# Fitting a minibinder to a PTS EIIB domain

How can a helical binder grip a surface where a glycine-rich loop, polar side chains and greasy groups lie close together? Covering nonpolar atoms is generally favorable, but every polar group taken out of water needs a new partner. That is the problem posed by this site on a PTS EIIB type-3 domain-containing protein from Lacticaseibacillus.

Target sequence: MSKILLMCAGGMSTSILAKRMQQASKDLGREDVIVARPAADTRNRLLNEKPDVLLIGPQIRFMLSQIQSAAEGFDLPITVMPNHDYGTMNGEAIMALAIKLMTEPKNA

Starting binder, 84 residues: SQAEFAEFIAKEAERIERKFRREAKRGELRNEKSRKKLMLQVKTLIEFTEDIKKDVKSEKIRRRYRDILKRLRKLLEKVKRMGN

Folding the sequences together gives this model.
């Protein structure tokens, strides 16, 4: 069981995406937890949620450096969701991205 | 649907416009770091919207995106002027 944190500009479309990712996790025989949160107060959010991977909405890509700095010391994979996958709310593709990031060797 | 996602982007643009009005009223945009951060937020949405518009085939939806982009570019100019 892994926890995936989504940080996006708004909550509505992210809730739909989270539901589609939850279904994709179930379809793969997994029990992952997908949580969507606004991109505010990143360090405290990470302390409270303790995710295994952080996926950033492309609308807030400008915050990536700030988020990476706030996440220093968490040993946490962080990436921006691809524009097309987010724009179509492709839960399967984004779930696959999350799995890839969580299963990559830490020093690769 | 593509139409629903375009409206989601329109709502995001409106949210940023409200953020601009609030921060301008509070005098926060006189601060260069705050102003540049808001400018980057607007630019990022513009770039994202331009990219997803390329994949839209419906002329009606493309026109909607063009209207949203016009609003965002106007907003960007307003934010820039707060530094004069």
């Amino acid at each position: 069981m892994s926890k995936i944190l989504l940080m996006c500009a708004g909550g509505m479309s992210t809730s739909i995406l989270a539901k589609r990712m939850q279904q994709a996790s179930k379809d793969l025989g997994r029990e992952d937890v997908i949580v969507a949160r606004p991109a505010a107060d990143t360090r405290n959010r990470l302390l409270n949620e303790k995710p295994d991977v952080l996926l950033i909405g492309p609308q807030i890509r400008f915050m990536l450096s700030q988020i990476q700095s706030a996440a220093e010391g968490f040993d946490l994979p962080i990436t921006v969701m691809p524009n097309h996958d987010y724009g179509t709310m492709n839960g399967e593709a984004i779930m696959a991205l999350a799995i890839k990031l969580m299963t990559e060797p830490k020093n690769a | 649907s593509q139409a629903e996602f375009a409206e989601f982007i329109a709502k995001e643009a409106e949210r940023i416009e409200r953020k601009f009005r609030r921060e301008a009223k509070r005098g926060e945009l006189r601060n260069e770091k705050s102003r540049k951060k808001l400018m980057l937020q607007v630019k990022t949405l513009i770039e994202f919207t331009e990219d997803i518009k390329k994949d839209v085939k419906s002329e009606k939806i493309r026109r909607r995106y063009r209207d949203i982009l016009k609003r965002l570019r106007k907003l960007l100019e307003k934010v820039k002027r707060m530094g004069n």

All structures and binding outcomes here come from computer modelling of the interface, not from measurement.

At the start, the binder's first helix rests Phe5 on target Tyr86, Gly87 and Met89, and Phe8 on target Ser13. Its second helix gathers Lys37, Leu40, Gln41 and Thr44 around target Phe62, while binder Phe48 and Asp51 meet the area around target Asn83. Below, target residues are always labelled as such; all others belong to the binder.

## Glu4Ile, Lys37Phe, Leu40Gly

What follows from one swap in the first helix and two in the second?

Prediction: This mutant is predicted to bind far worse than the start, which remains the running best. Lys37 and Leu40 originally lie against target Phe62, while Glu4 has no stable partner. The mutant cannot be placed reliably, so its contacts offer no explanation.

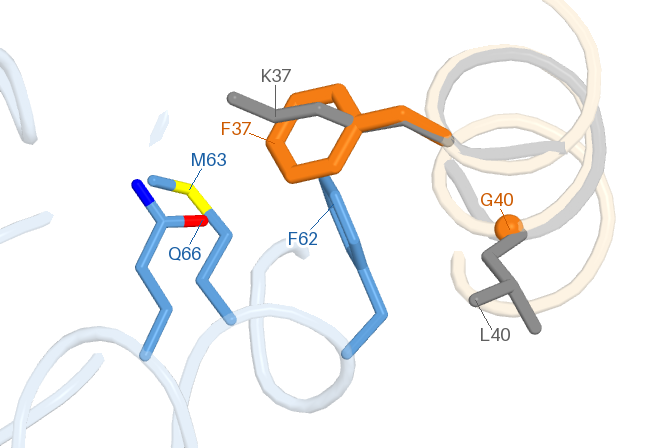
Lys37Phe and Leu40Gly overlaid on the earlier pose near target Phe62, Met63 and Gln66, with old side chains gray, new ones orange and target residues blue. Dashes in these pictures mark polar contacts in a single prediction; the description keeps to bonds found in a majority of the models.

## Glu12Gln, Asp67Asn

What if two acids become neutral amides?

Prediction: The pair is predicted to be very damaging and is dropped. Glu12 only grazes target Ala9, Gly10 and Gln59, and Asp67, on the third helix, makes no lasting contact. No dependable binding geometry emerges, and these sparse contacts do not explain why.

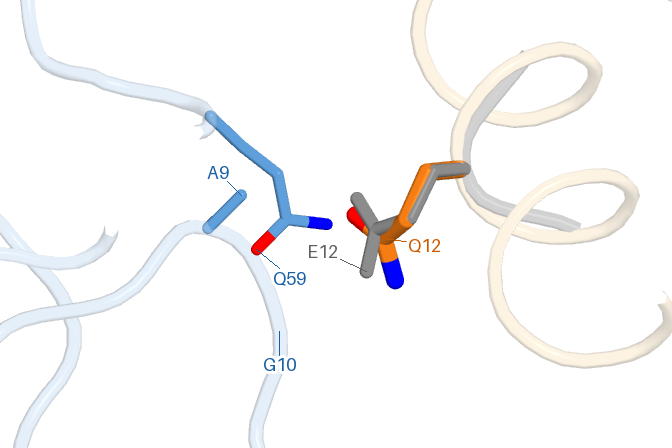
Glu12Gln overlaid on the earlier pose beside target Ala9, Gly10 and Gln59.

## Phe8Asp, Ile9Val

How does the first helix fare with an acid replacing a ring, and a smaller neighbor?

Prediction: It is predicted to bind far better, and both swaps enter the running best. Where Phe8 simply leans on target Ser13, Asp8 sits against target Gly11 and hydrogen-bonds to the backbone of target Met12 and Ser13, as well as to that serine's side chain. Val9 brushes target Gln59, unlike Ile9, and Phe5 gains contact with target Ser13.

A target helix begins here, and the free backbone NH groups at a helix's start suit a carboxylate. Asp8 is thus the likelier cause, though it is not tested alone.

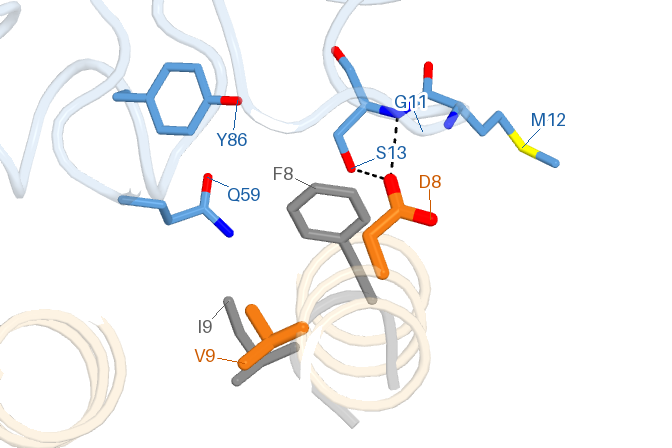
Phe8Asp and Ile9Val with target Gly11, Met12, Ser13, Gln59 and Tyr86.

## Glu4Ile, Val42Ile

What does a new isoleucine in each of the first two helices do?

Prediction: The combination is predicted to be advantageous and is carried forward. Glu4 only skims target Met12, Ser13 and Ile16, whereas Ile4 settles against target Met12 and Ile16. Position 42 has no steady contact before or after. A good fit to that nonpolar patch plausibly explains the gain, although Ile42 could act within the binder.

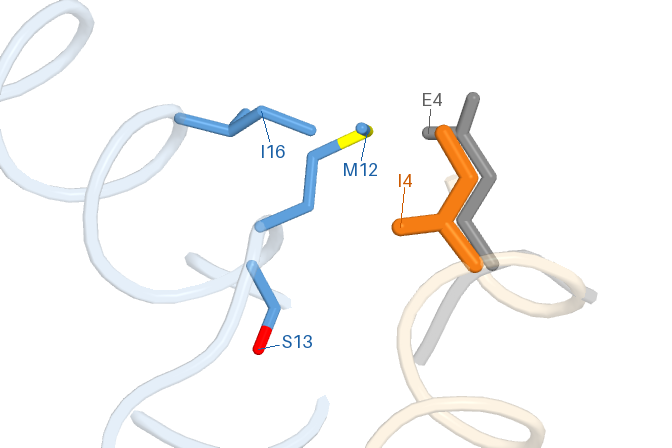
Glu4Ile beside target Met12, Ser13 and Ile16.

## Thr44Ser, Glu47Asp

Does trimming a carbon from each of two second-helix residues matter?

Prediction: The mutant is predicted to bind worse, so the running best stands. Thr44 touches target Gln59 and Phe62, but Ser44 keeps only the phenylalanine. Neither acid at position 47 has a stable partner. The lost packing may matter in this setting, but the swaps' effects cannot be separated.

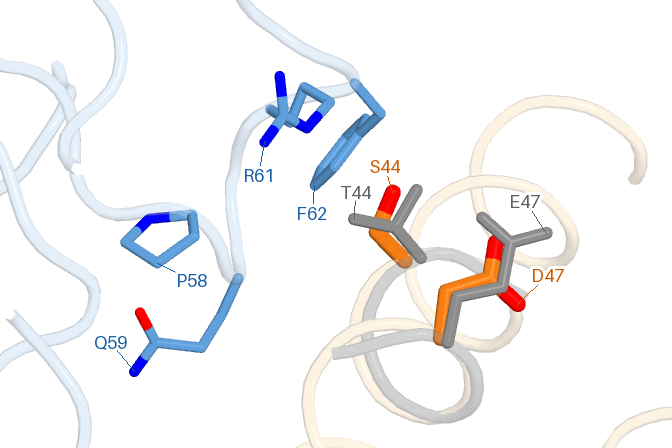
Thr44Ser and Glu47Asp with target Pro58, Gln59, Arg61 and Phe62.

## Glu12Gln, Leu40Gly

How does an amide in the first helix combine with glycine in the second?

Prediction: Together they are predicted to be strongly damaging and are set aside. Gln12 retains the glutamate's hydrogen bond and packing with target Gln59, and also reaches target Ala9. Gly40 gives up most of the leucine's contact with target Phe62. Lost charge, lost packing or their combination could be responsible.

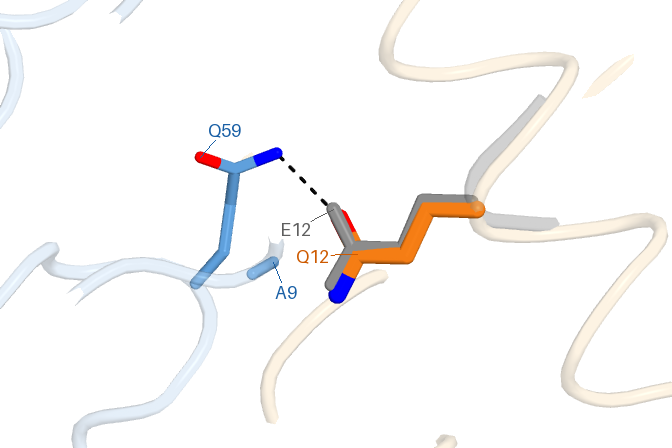
Glu12Gln beside target Ala9 and Gln59.

## Asp8Asn, Gln41Val

What happens when position 8 loses its charge and position 41 its amide?

Prediction: Far worse binding is predicted, and neither swap is kept. In the running best, Asp8 bonds to the start of the target helix and Gln41 lies on target Phe62. Asparagine should suit a cluster of NH groups less well, but with no trustworthy model of this complex, that remains a chemical inference.

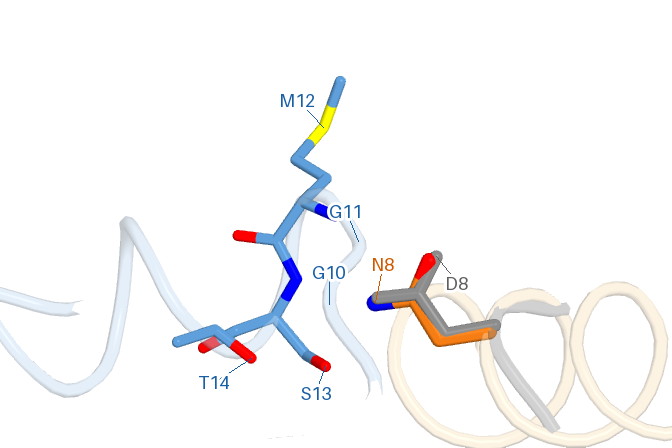
Asp8Asn overlaid on the earlier pose along target Gly10 through Thr14.

## Ile4Leu, Phe48Tyr

What comes of an isomer at position 4 and an added hydroxyl at 48?

Prediction: These conservative swaps are predicted to be highly damaging, leaving the running best unchanged. Leu4 meets target Met89 instead of target Met12 and Ile16. Tyr48 keeps the phenylalanine's partners, target Pro58, Gln59, Asn83 and Tyr86. Elsewhere, Phe5 trades target Ser13 and Tyr86 for target Thr88, and Glu12 loses its hydrogen bond to target Gln59. The first helix appears to shift, and either swap might cause that.

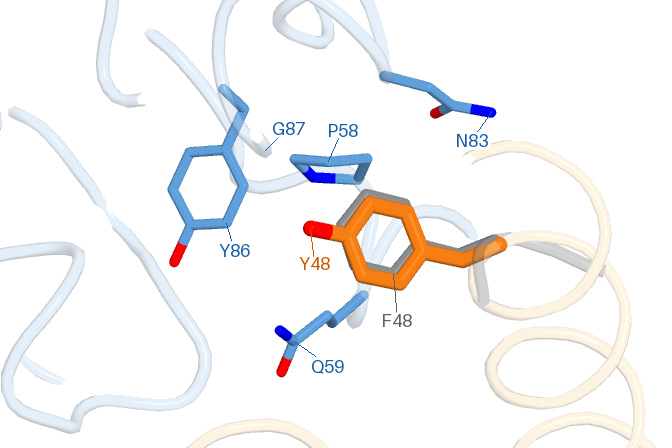
Phe48Tyr among target Pro58, Gln59, Asn83, Tyr86 and Gly87.

## Phe5Lys, Thr44Ser

How does the binder respond to lysine at position 5 with serine at 44?

Prediction: It is predicted to bind much worse, and the mutant is discarded. Phe5 covers target Ser13, Tyr86, Gly87 and Met89, while Thr44 meets target Gln59 and Phe62. The new contacts cannot be assigned, but burying a charge where the ring sits is probably costly.

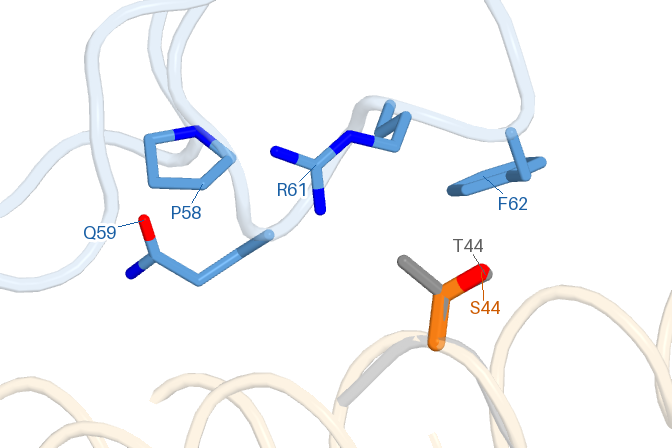
Thr44Ser overlaid on the earlier pose near target Pro58, Gln59, Arg61 and Phe62.

## Asp8Asn, Glu12Asp, Asp55Asn

What if two acids are neutralized and a third is shortened?

Prediction: The set is predicted to be severely damaging and is not retained. Asn8 hydrogen-bonds to target Ser13 but lacks the aspartate's backbone bonds. Asp12 still bonds to target Gln59, while Asn55 loses the hydrogen bond to target His84 and scarcely reaches it. Ile4 also leaves its patch, and Arg15 releases the backbone of target Ala9. Amides seem to be poor stand-ins for these acids, though no swap is isolated.

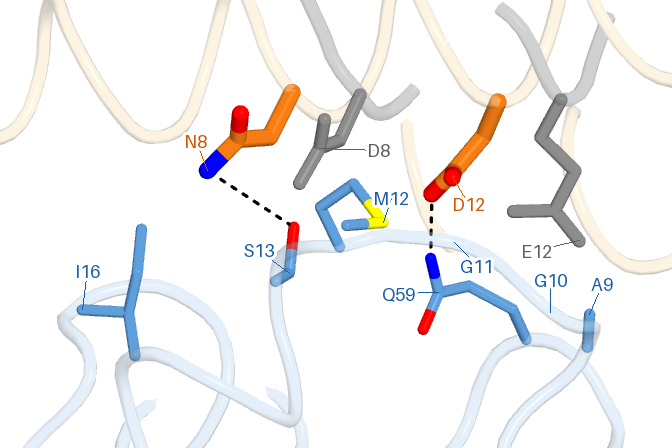
Asp8Asn and Glu12Asp with target Ala9 through Ser13, Ile16 and Gln59.

## Gln41Ala, Thr44Ser, Asp55Pro

What do two smaller residues and a proline do to the second helix?

Prediction: This mutant is predicted to bind far worse, and the running best holds. The original residues touch target Phe62, Gln59 and His84; where their replacements sit is uncertain. Proline cannot reproduce the aspartate's side-chain hydrogen bond and may distort the helix, making it a reasonable suspect.

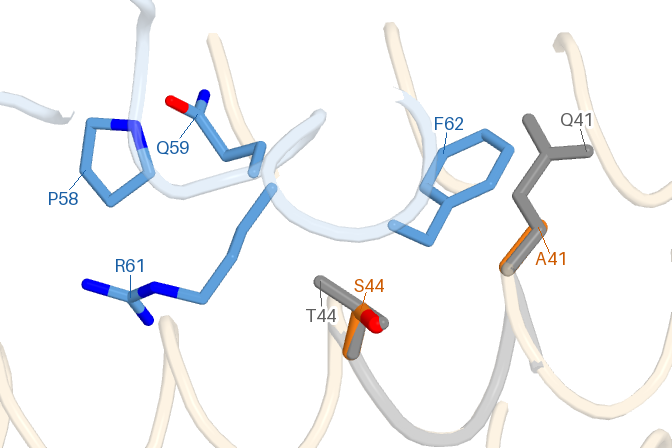
Thr44Ser and Gln41Ala overlaid on the earlier pose near target Pro58, Gln59, Arg61 and Phe62.

## Asp51Tyr, Ile52His

How do two adjacent rings fare in the second helix?

Prediction: They are predicted to be very damaging and are left behind. Asp51 hydrogen-bonds to target Asn83, and Ile52 rests against the same residue. Rings may crowd this spot, but the mutant yields no reliable arrangement to confirm it.

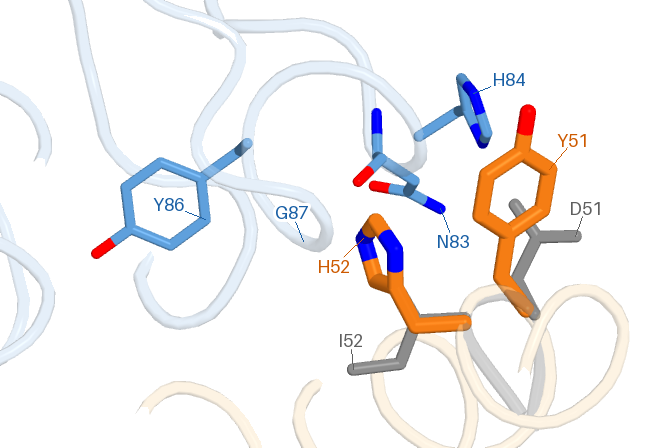
Ile52His and Asp51Tyr overlaid on the earlier pose near target Asn83, His84, Tyr86 and Gly87.

## Asp8Ile, Glu12Gln

What if two first-helix acids give way to a hydrocarbon and an amide?

Prediction: Much worse binding is predicted, so both acids stay. Ile8 touches target Met12 and Ser13, but its side chain cannot make the aspartate's hydrogen bonds. Gln12 preserves the contacts with target Gln59. Ile4 loses target Met12 and Ile16, and Ile52 loses target Asn83. Covering polar groups without pairing them is a likely cost.

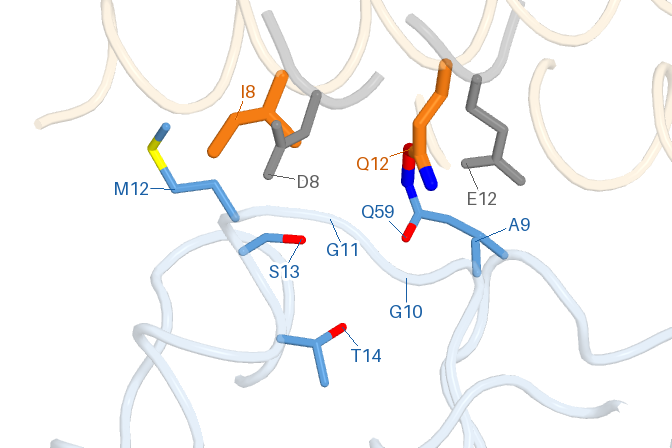
Asp8Ile and Glu12Gln with target Ala9 through Thr14 and Gln59.

## Phe5Met, Leu40Gly, Thr44Ser

What results when methionine at position 5 accompanies two smaller second-helix residues?

Prediction: The mutant is predicted to bind better and becomes the running best. Met5 keeps the ring's contacts with target Ser13, Tyr86 and Gly87, though not target Met89. Gly40 hardly reaches target Phe62. Ser44 leaves target Gln59 but stays against target Phe62 and now hydrogen-bonds to its backbone.

Elsewhere, Lys37 regains target Phe62, Glu47 forms a salt bridge with target Arg61, and Phe48 reaches target Gly87. Glu12 lets go of target Gln59, and Arg15 of target Ala9. Since Leu40Gly and Thr44Ser also occur in losing mutants, their effects probably depend on context. Together the three swaps may let the binder reseat, and none earns the credit alone.

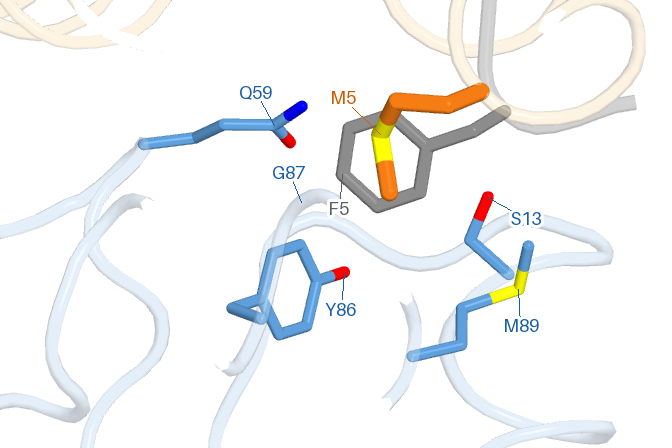
Phe5Met among target Ser13, Gln59, Tyr86, Gly87 and Met89.

## Asp8Phe, Glu47Asp

What does restoring the original ring at position 8 do alongside a shorter acid at 47?

Prediction: The pair is predicted to be strongly damaging and is not adopted. Phe8 lies against target Ser13, Gln59 and Tyr86 without the aspartate's hydrogen bonds. Asp47 loses the salt bridge to target Arg61, perhaps for lack of reach, and only grazes target Asn83. Ser44 gains target Gln59, but Ile4 loses target Met12 and Met5 loses target Ser13. The new packing apparently cannot replace the polar pairings.

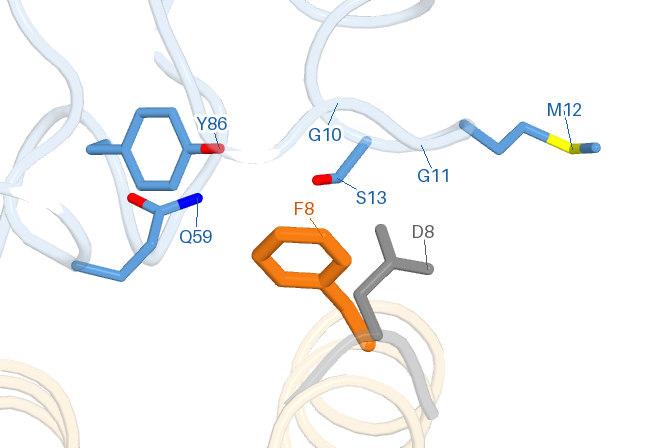
Asp8Phe with target Gly10 through Ser13, Gln59 and Tyr86.

## Asp8Trp, Phe48Tyr, Asp51Gln

How does the interface take three larger side chains?

Prediction: The mutant is predicted to bind far worse and does not replace the running best. The swaps alter the bonding of Asp8 to target Met12 and Ser13, the ring seated between target Pro58 and Tyr86, and the acid paired with target Asn83 and His84. Crowding and lost charge are plausible causes, but no convincing complex is available to distinguish them.

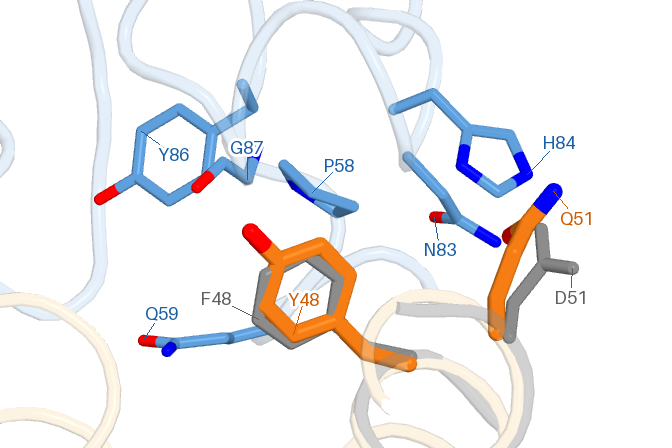
Phe48Tyr and Asp51Gln overlaid on the earlier pose near target Pro58, Gln59, Asn83, His84, Tyr86 and Gly87.

## What this target wants

The overall best carries Glu4Ile, Phe5Met, Phe8Asp, Ile9Val, Leu40Gly, Val42Ile and Thr44Ser, and is predicted to bind far better than the start, with a confidently modelled interface.

Final sequence: SQAIMAEDVAKEAERIERKFRREAKRGELRNEKSRKKLMGQIKSLIEFTEDIKKDVKSEKIRRRYRDILKRLRKLLEKVKRMGN

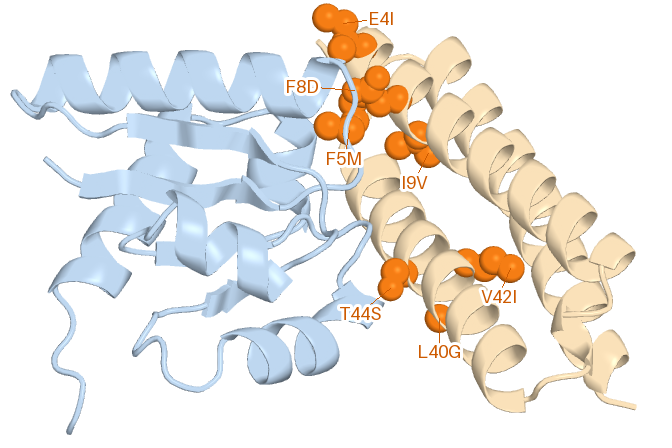
The final complex, with the target pale blue, the binder pale orange and side chains that differ from the start as orange spheres.

On the first helix, the predictions most consistently favor aspartate at position 8, facing the backbone of target Met12 and Ser13. Beside it they favor nonpolar packing: isoleucine at 4 against target Met12 and Ile16, and methionine or phenylalanine at 5 against target Tyr86 and Gly87.

On the second helix, they favor Lys37, Gln41 and Ser44 around target Phe62, with the serine supported only alongside Met5 and Gly40. Leu45 covers target Gln59, a long acid at 47 reaches target Arg61, and Phe48 spans target Pro58 and Tyr86. Asp51, Ile52 and Asp55 supply hydrogen bonds and packing around target Asn83 and His84.

The predictions disfavor mutants with an amide or hydrophobe at 8, leucine at 4, lysine at 5, aspartate at 47, tyrosine at 48, or replacements for Glu12, Gln41, Asp51, Ile52 or Asp55. Because every mutant combines swaps, each preference is an inference, firmest where a similar result recurs in different combinations.